# Substitutions in a minibinder for a Bacteroidota effector binding protein

The target is a transcription activator effector binding protein from Bacteroidota, possibly a single domain of it.

Target sequence: MIQQKGFKIIGISVETSNQGGEASSAIGALWGQFISENLLSKIPNQLDSDILCIYTNYESDYTGKYTCFLGVKVSSLEKIPEGLVGQEFEGGKFQPFLAQGEFPQAIVDTWQSIWDQDKSLNRSYTYDYEVYDDKSRQGEESEAAIFIAIN

Starting binder sequence: MKKYYEKFIKAIRKAPSARFEEYFRKNSGKLPIVVDKLKNVFHYGGKEAIVEALERADENDDALSEEQHQEILRALREILGLN

Here is the predicted structure of the unmutated complex.
């Protein structure tokens, strides 16, 4: 487990759930908008180019409603482009997981493992996130970190 | 406003999803960044999400660079078996 500092994010978000394929449709549309409007080029004050997919505002646990936020870390929320949202996330304790292998299956398998051990992980359900950098685009050698908030 | 993708929409809807799956698998690790991000779109929302993203890109034709559009167009032509 690791202690992470808080951070500021600008991006786009959607409320969804894992029921009935709703999440896949909503998250797909979110990625589609991010690309088609070239949002990465429009976000000011980026600290790095890592794309974060953040799951937050959990109604209960992973079986209920939540918000998916897709964005990049920024140094300031003072200038938020029209149509985008900014949010600050507090620091906390996280259990890191590493998705390794061909994407998207490696991401899917890692989440299944997290859900299989949901109760034993002592998840706090504040927010959880995936980090996408150039390592996530390396074919069978792809890697992405997933951080699960814990008590 | 330039329409990059309008003429491909019908073909995308007709093509089996397996063509997209095969293309992304065969070119894994070698995709241009914008095309790799379309792989995510396809993974989550399938061909319909691809259509929606491309229609949105045509509505905002100055958001992506010409190079990014051409990278996407090259991928689509290969997926769809077009010249």
């Amino acid at each position: 487990m690791i202690q992470q500092k808080g951070f500021k994010i600008i991006g786009i978000s959607v409320e969804t759930s894992n029921q009935g394929g709703e999440a896949s449709s909503a998250i797909g549309a979110l990625w589609g908008q991010f690309i088609s409007e070239n949002l990465l080029s429009k976000i000011p004050n980026q600290l790095d180019s890592d794309i974060l997919c953040i799951y937050t505002n959990y109604e209960s646990d992973y079986t209920g409603k939540y918000t998916c936020f897709l964005g990049v870390k920024v140094s300031s929320l003072e200038k938020i482009p029209e149509g985008l949202v900014g949010q600050e996330f507090e620091g906390g304790k996280f259990q890191p997981f590493l998705a390794q292998g061909e994407f998207p299956q490696a991401i899917v398998d890692t989440w299944q493992s997290i859900w299989d051990q949901d109760k034993s992980l002592n998840r706090s359900y504040t927010y959880d996130y995936e980090v996408y950098d150039d390592k996530s685009r390396q074919g069978e050698e792809s890697e992405a970190a997933i951080f699960i908030a814990i008590n | 406003m330039k329409k990059y993708y309008e003429k491909f929409i019908k073909a995308i809807r007709k093509a089996p999803s397996a063509r997209f799956e095969e293309y992304f698998r065969k070119n894994s690790g070698k995709l241009p960044i914008v095309v790799d991000k379309l792989k995510n779109v396809f993974h989550y929302g399938g061909k319909e999400a691809i259509v929606e993203a491309l229609e949105r890109a045509d509505e905002n034709d100055d958001a992506l660079s010409e190079e990014q559009h051409q990278e996407i167009l090259r991928a689509l032509r290969e997926i769809l078996g077009l010249n």

Every structure and every effect on binding described here is predicted by computation rather than measured.

## The loop before helix 3 and the contact helices

Trial 1 makes two substitutions in a binder loop, p.Ser28Gln and p.Leu31Glu, and the pair is disfavored by the calculation. Binder Ser28 forms a hydrogen bond with target Glu102, whereas the longer glutamine lies against target Gly139 instead. Position 31 has no consistent partner with either side chain. The lost hydrogen bond is a plausible cost, although the two substitutions cannot be judged separately. The starting design remains the incumbent, the best design so far and the one on which the next trial is built.

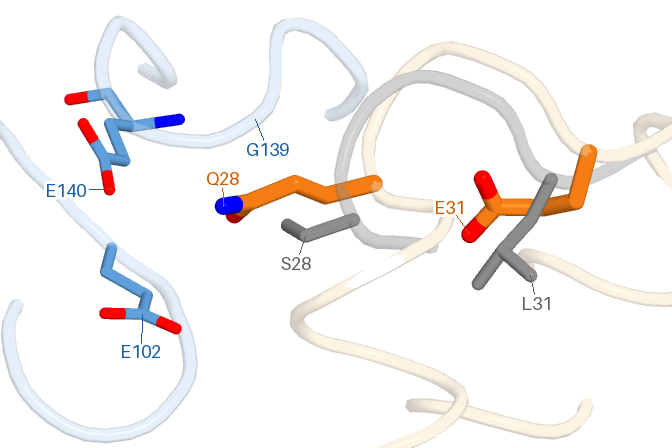
Binder p.Ser28Gln and p.Leu31Glu, with old side chains in gray, new ones in orange, and target Glu102, Gly139 and Glu140 in blue. Throughout, dashed lines are the polar contacts of just the one model drawn; the text goes by what most predictions agree on, which may be fewer bonds.

In trial 2, p.Tyr44Thr in binder helix 3 is predicted to be severely damaging. The tyrosine spreads across target Ser24, Ile27, Gly28 and Trp31, along one face of a helix. With threonine, the model cannot place the binder reliably. A short, branched side chain probably covers this surface less well than a broad aromatic ring.

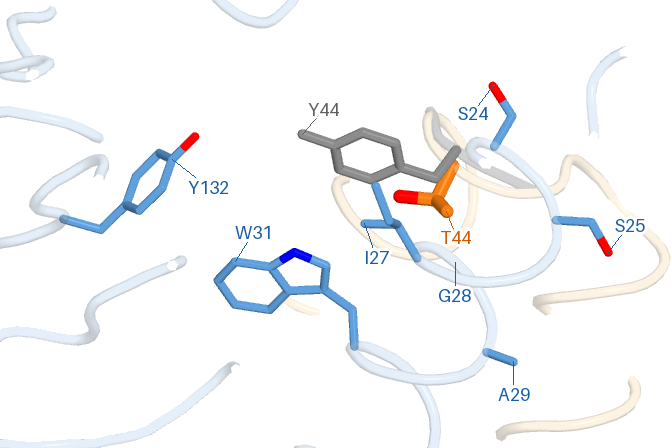
Binder p.Tyr44Thr, laid onto the incumbent's pose, beside target Ser24, Ile27, Gly28 and Trp31.

Trial 3 introduces p.Arg56Ala in helix 4, and the modelled interaction gets much weaker. Binder Arg56 runs along target Gln33, Ser36 and Glu37 and forms a salt bridge with that glutamate. Alanine only grazes Ser36, and a new contact between binder Leu38 and target Ile35 does not make up the difference. The site appears to need arginine's reach, its positive charge, or both.

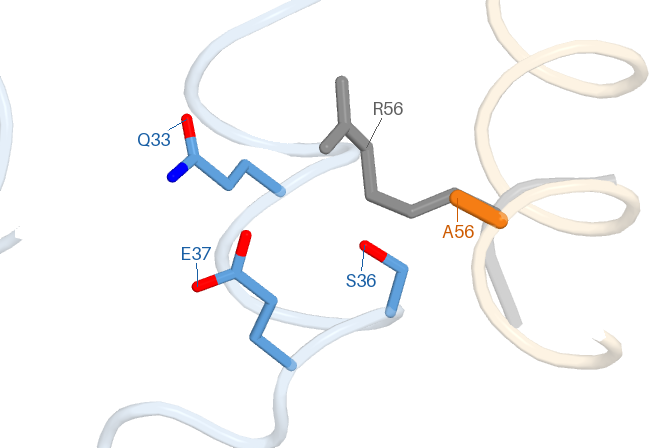
Binder p.Arg56Ala with target Gln33, Ser36 and Glu37.

With p.Tyr44Glu, trial 4 comes out far behind in the prediction. As in trial 2, no dependable arrangement of the complex emerges. Glutamate reaches farther than threonine, but it would bring a negative charge to the nonpolar side chains of target Ile27 and Trp31. Together, the two results suggest that the ring of binder Tyr44 is hard to replace.

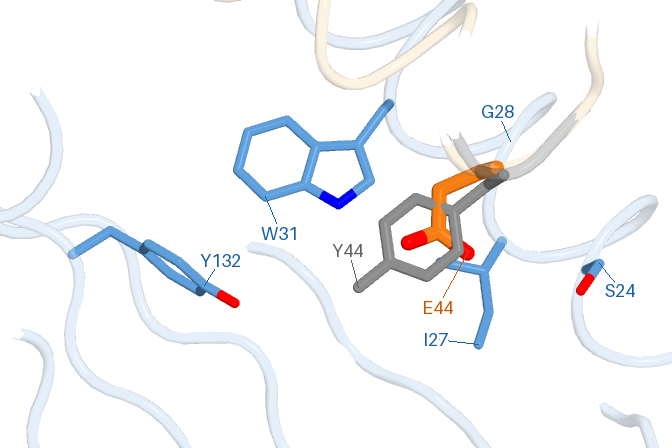
Binder p.Tyr44Glu, superimposed on the incumbent's pose, near target Ser24, Ile27, Gly28 and Trp31.

Trial 5 combines p.Ser28Arg in the loop with p.Lys37Trp in helix 3, giving a design that is much less likely to bind, by the model. Binder Arg28 trades the serine's hydrogen bond to target Glu102 for contact with Gly139 and a salt bridge to Glu140. Where binder Lys37 meets target Ile35, the tryptophan also reaches Phe34, Leu40 and Ile51.

Other residues shift as well. Binder Ile33 leaves target Arg137, binder Tyr44 leaves target Ser24 and bonds to Tyr132, and binder Leu64 meets target Ile35. The larger side chains may be displacing the binder, so added contacts need not signal a better fit.

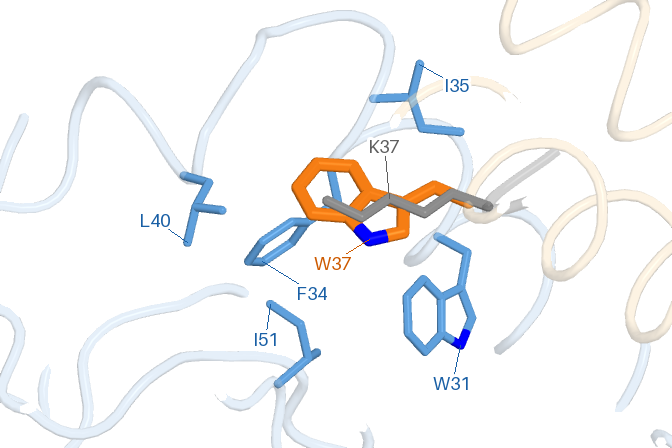
Binder p.Lys37Trp among target Trp31, Phe34, Ile35, Leu40 and Ile51.

Trial 6 combines p.Ile33Leu and p.His43Phe, both in helix 3, and is strongly favored by the calculation. Leucine at binder position 33 rests against target Arg137, as isoleucine does. Binder His43 contacts only target Pro104, but phenylalanine extends to Gln105 and Val108. Elsewhere, the backbone of binder Leu31 gains a hydrogen bond to target Arg137, binder Lys37 reaches target Trp31, and binder Lys39 forms a salt bridge with target Glu102. Binder Tyr44 loses touch with target Gly28.

A nonpolar ring should suit proline and valine better than a polar imidazole does, which offers one explanation, but the trial isolates neither substitution. Both are carried forward in the new incumbent.

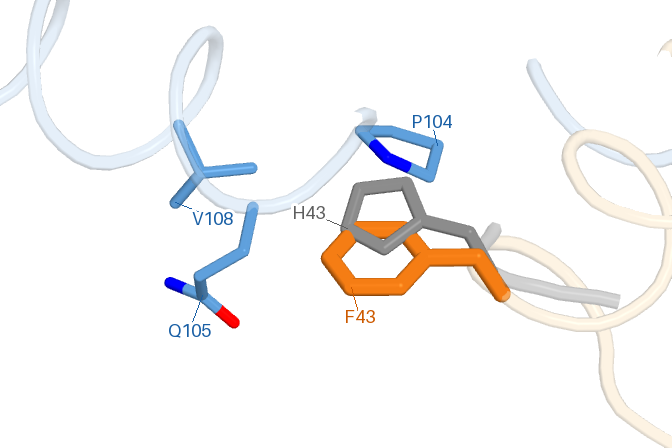
Binder p.His43Phe with target Pro104, Gln105 and Val108.

## Helix 4 and the neighboring surfaces

In trial 7, p.Ala53Gln makes the modelled interaction far weaker. Binder Ala53, in helix 4, sits against target Gly32, and the glutamine variant has no trustworthy placement. An alanine facing a glycine lets two helices approach closely, so there is probably too little room for a longer side chain.

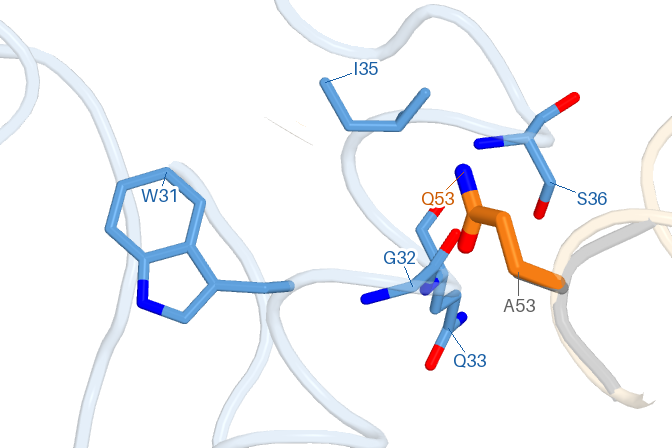
Binder p.Ala53Gln, laid onto the incumbent's pose, with target Trp31, Gly32, Gln33, Ile35 and Ser36.

Trial 8 pairs p.Val34Tyr in helix 3 with p.Ala57Tyr in helix 4, a combination predicted to be highly damaging. In the incumbent, binder Val34 just brushes target Ile35 and binder Ala57 lies against target Ser36. With both tyrosines present, the binder's position becomes uncertain. Crowding is a reasonable inference, though either ring could be responsible.

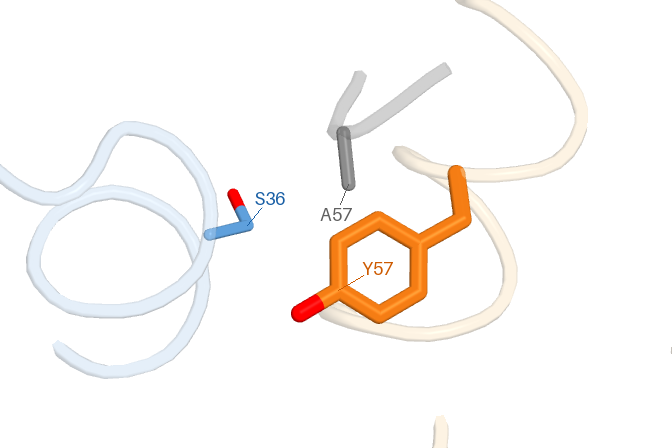
Binder p.Ala57Tyr beside target Ser36.

The loop substitution of trial 9, p.Gly29Tyr, comes out behind in the prediction. Binder Gly29 skims target Arg137, Gln138 and Gly139, while the tyrosine settles against Gln138. Binder Arg25, Phe43 and Ala49 gain contacts with target Glu102, Ile107 and Gly28, respectively. However, target Glu102 loses its hydrogen bond with binder Ser28 and its salt bridge with binder Lys39, and binder Lys37 leaves target Trp31. Glycine may allow a loop shape that keeps the polar partners aligned.

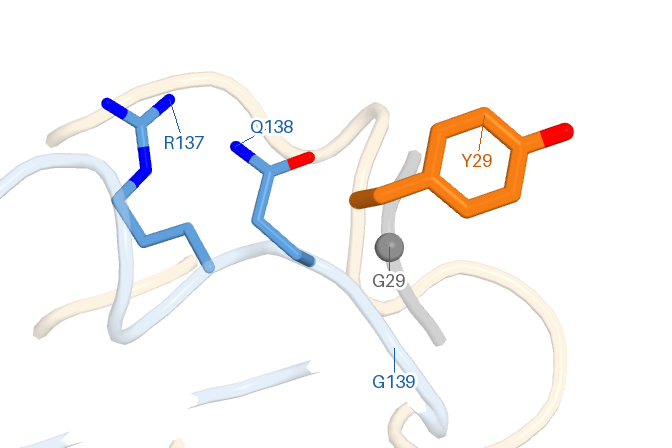
Binder p.Gly29Tyr with target Arg137, Gln138 and Gly139.

Trial 10 introduces p.Tyr44Trp and p.Ala53Arg, and the calculation strongly disfavors the result. In this incumbent, binder Tyr44 makes a backbone hydrogen bond with target Ser24 and contacts Ile27, Trp31 and Pro104, while binder Ala53 faces target Gly32. The variant cannot be positioned with any assurance. Arginine may crowd the glycine, as proposed for glutamine in trial 7, so the effect of tryptophan alone remains unknown.

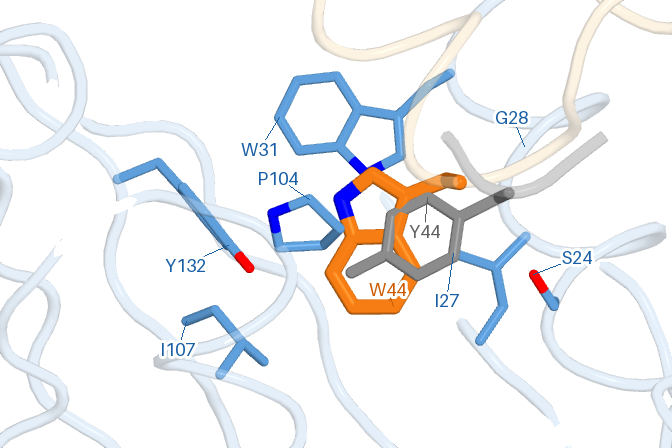
Binder p.Tyr44Trp with target residues including Ser24, Ile27, Trp31 and Pro104.

In trial 11, p.Tyr44Thr accompanies p.Gln68Leu in helix 5, and the design is far less likely to bind, by the model. Binder Thr44 keeps the backbone hydrogen bond with target Ser24 and touches Ile27, Gly28 and Trp31, but falls short of Pro104. Binder Leu68 lacks the amide with which glutamine bonds to target Asn38 and finds no lasting partner.

Binder Lys39 also loses its links to target Glu102 and the Phe103 backbone, and binder Lys37 parts from target Trp31. New contacts from binder Phe43 to target Phe103 and from binder Ala49 to target Gly28 do not compensate. The result agrees with trial 2, though the change at position 68 may contribute.

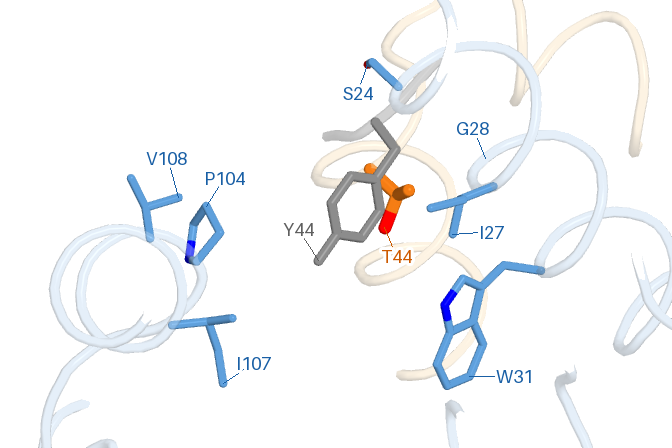
Binder p.Tyr44Thr with target Ser24, Ile27, Gly28, Trp31 and Pro104 among the residues drawn.

Trial 12 makes p.Phe43Pro and p.Ala57Ile, and the modelled interaction weakens greatly. The model finds no reliable complex to inspect. Proline removes the binder ring that covers target Pro104, Gln105 and Val108, and it may distort helix 3 because it lacks a backbone amide hydrogen. Isoleucine adds branched bulk where alanine meets target Ser36. Either change could account for the loss.

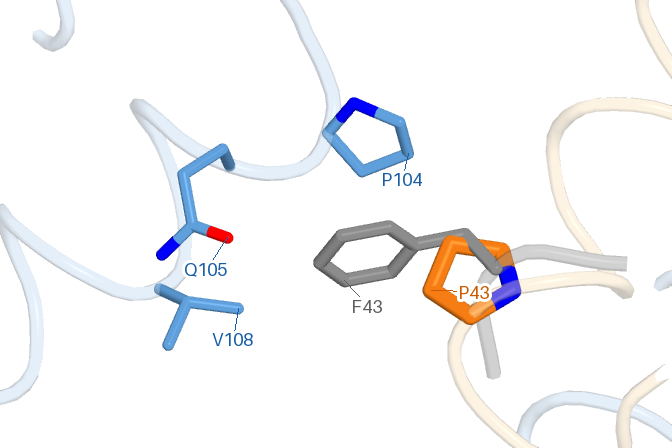
Binder p.Phe43Pro, superimposed on the incumbent's pose, with target Pro104, Gln105 and Val108.

In trial 13, p.Arg56Tyr is predicted to be very damaging. The binder adopts a different pose, with tyrosine against target Lys42, and the arginine's contacts with target Gln33, Ser36 and Glu37 are gone from this position. Both a small and a large neutral replacement have now fared badly, which suggests that the salt bridge, and the flexible chain that delivers it, matter more than bulk.

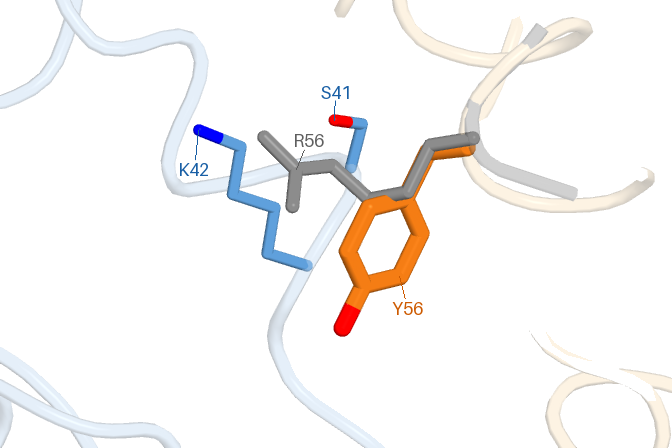
Binder p.Arg56Tyr near target Ser41 and Lys42, with the incumbent laid onto the new pose.

Trial 14 joins p.Lys37Thr to p.Ala63Gln, in the loop after helix 4, and comes out far behind in the prediction. The local contacts do not explain this. Binder Thr37 still meets target Trp31 and Ile35. Binder Gln63 keeps alanine's contact with target Glu37 and its backbone hydrogen bond to Asn38, and adds a hydrogen bond to Lys42.

The cost may lie farther away. Binder Ser28 switches from target Glu102 to the Gly139 backbone, and binder Leu31 and Leu33 release target Arg137, whose backbone now bonds to binder Gly29. Binder Leu38 also comes against target Ile35.

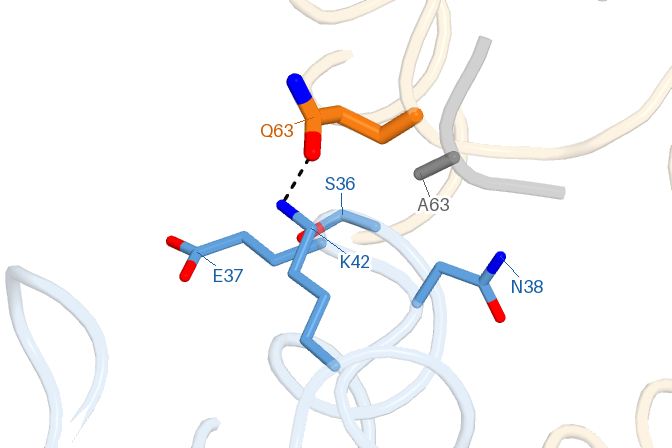
Binder p.Ala63Gln with target Ser36, Glu37, Asn38 and Lys42.

Trial 15 tests p.Ala57Leu alone, and it is heavily disfavored by the calculation. Leucine keeps alanine's contact with target Ser36 and adds Ile35, which binder Leu38 now touches too. Binder Tyr44 gains hydrogen bonds to target Glu130 and Tyr132, while binder Ser28, Leu31 and Lys37 lose their respective links to target Glu102, Arg137 and Trp31. Such distant changes suggest that bulk at position 57 shifts the whole binder, a reading consistent with the paired trials containing tyrosine and isoleucine there.

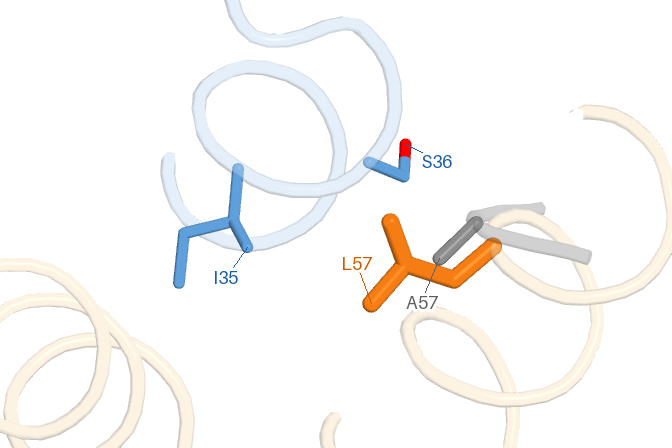
Binder p.Ala57Leu beside target Ile35 and Ser36.

## Helix 3 and its approach loop

In trial 16, p.Ser28Arg and p.Leu38Ile leave the design much less likely to bind, by the model. The first removes the serine that bonds to target Glu102, and the second alters a helix 3 residue at the very edge of target Ile35. The variant's placement is too uncertain to assign new contacts. Every trial replacing binder Ser28 has fallen behind, but always with a second substitution present, so the serine's importance remains an inference.

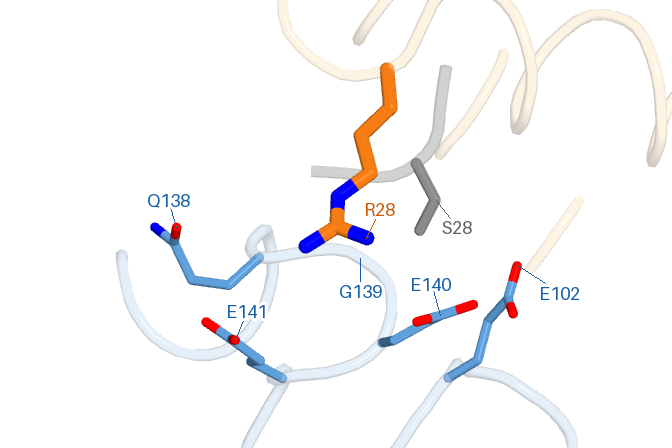
Binder p.Ser28Arg with target Glu102 and the stretch from Gln138 to Glu141.

Trial 17 makes p.Asn40Ile in helix 3, which is predicted to be advantageous. Binder Asn40 lies against target Trp31, and isoleucine keeps that contact while also reaching Pro104. Binder Tyr44 gives up its own contact with target Trp31. A hydrocarbon side chain probably suits the space between an indole and a proline ring better than an amide, which is costly to withdraw from water. The gain belongs to this single substitution, which joins the incumbent.

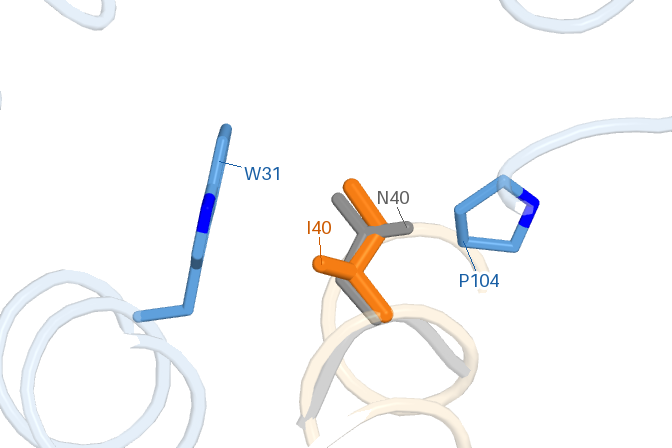
Binder p.Asn40Ile with target Trp31 and Pro104.

In trial 18, p.Lys37Arg is predicted to be tolerated, with essentially no change. Arginine preserves the lysine's contacts with target Trp31 and Ile35 and extends to target Arg137, bringing like charges close together. Hydrogen bonds from the binder Leu31 backbone to target Arg137 and from binder Gln68 to target Asn38 disappear. The added contact may roughly balance these costs, and the incumbent keeps its lysine.

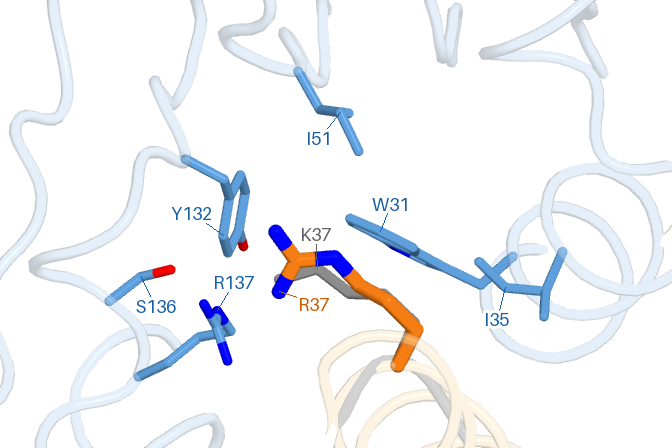
Binder p.Lys37Arg with target residues including Trp31, Ile35 and Arg137.

Trial 19 combines p.Leu33Ala with p.Ile40Phe and comes out about level in the prediction. Binder Ala33 still touches target Arg137, although the backbone hydrogen bond from binder Leu31 to that residue is lost. Binder Phe40 retains target Trp31 and Pro104 and adds Phe103 and Tyr132, while binder Tyr44 regains target Trp31. Both substitutions may be neutral, or a gain from one may cancel a loss from the other. Neither is carried forward.

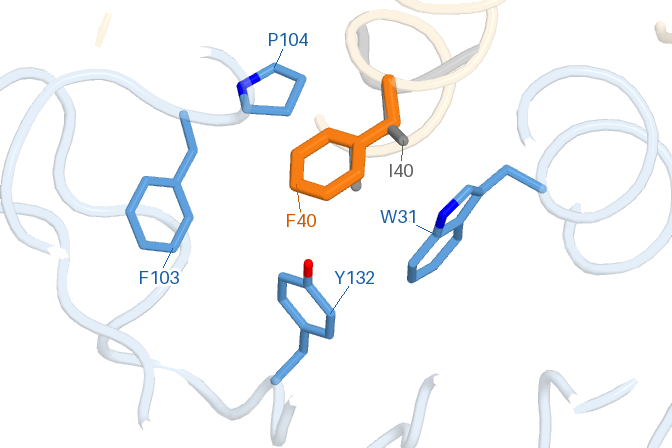
Binder p.Ile40Phe among target Trp31, Phe103, Pro104 and Tyr132.

## The whole interface

The best design overall is the incumbent from trial 17, carrying p.Ile33Leu, p.Asn40Ile and p.His43Phe. It comes out far ahead of the starting design in the prediction, and its interface is modelled with confidence.

Final binder sequence: MKKYYEKFIKAIRKAPSARFEEYFRKNSGKLPLVVDKLKIVFFYGGKEAIVEALERADENDDALSEEQHQEILRALREILGLN

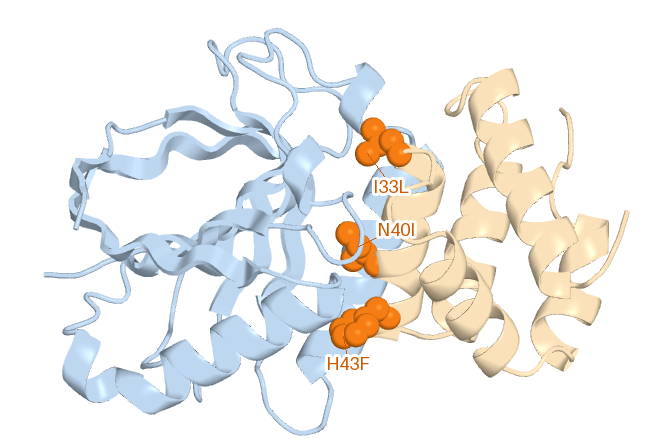
The final complex, with the target in pale blue, the binder in pale orange, and side chains that differ from the start as orange spheres.

For this target, the predictions favor a nonpolar face on binder helix 3, set against target Ile27, Trp31, Pro104 and Val108. Isoleucine is preferred to asparagine at binder position 40, where phenylalanine is tolerated alongside Ala33. Phenylalanine at 43 is favored together with leucine at 33, and tyrosine at 44 is strongly preferred to threonine or glutamate. Binder position 37 accepts lysine or arginine, whose long side chains lie across target Trp31 and Ile35.

On helix 4, the calculation favors alanine at binder positions 53 and 57, opposite target Gly32 and Ser36, and arginine at 56 to pair with target Glu37. The favored design also keeps polar links from binder Ser28 and Lys39 to target Glu102, and from binder Gln68 to target Asn38, although no trial isolates their value.

The predictions argue against enlarging those two alanines, removing the charge of Arg56 or the ring of Tyr44, and replacing binder Gly29 with a bulky residue. They favor hydrophobic contact added where the existing pose has room for it, and tend to penalize contact gained by disturbing the rest of the interface.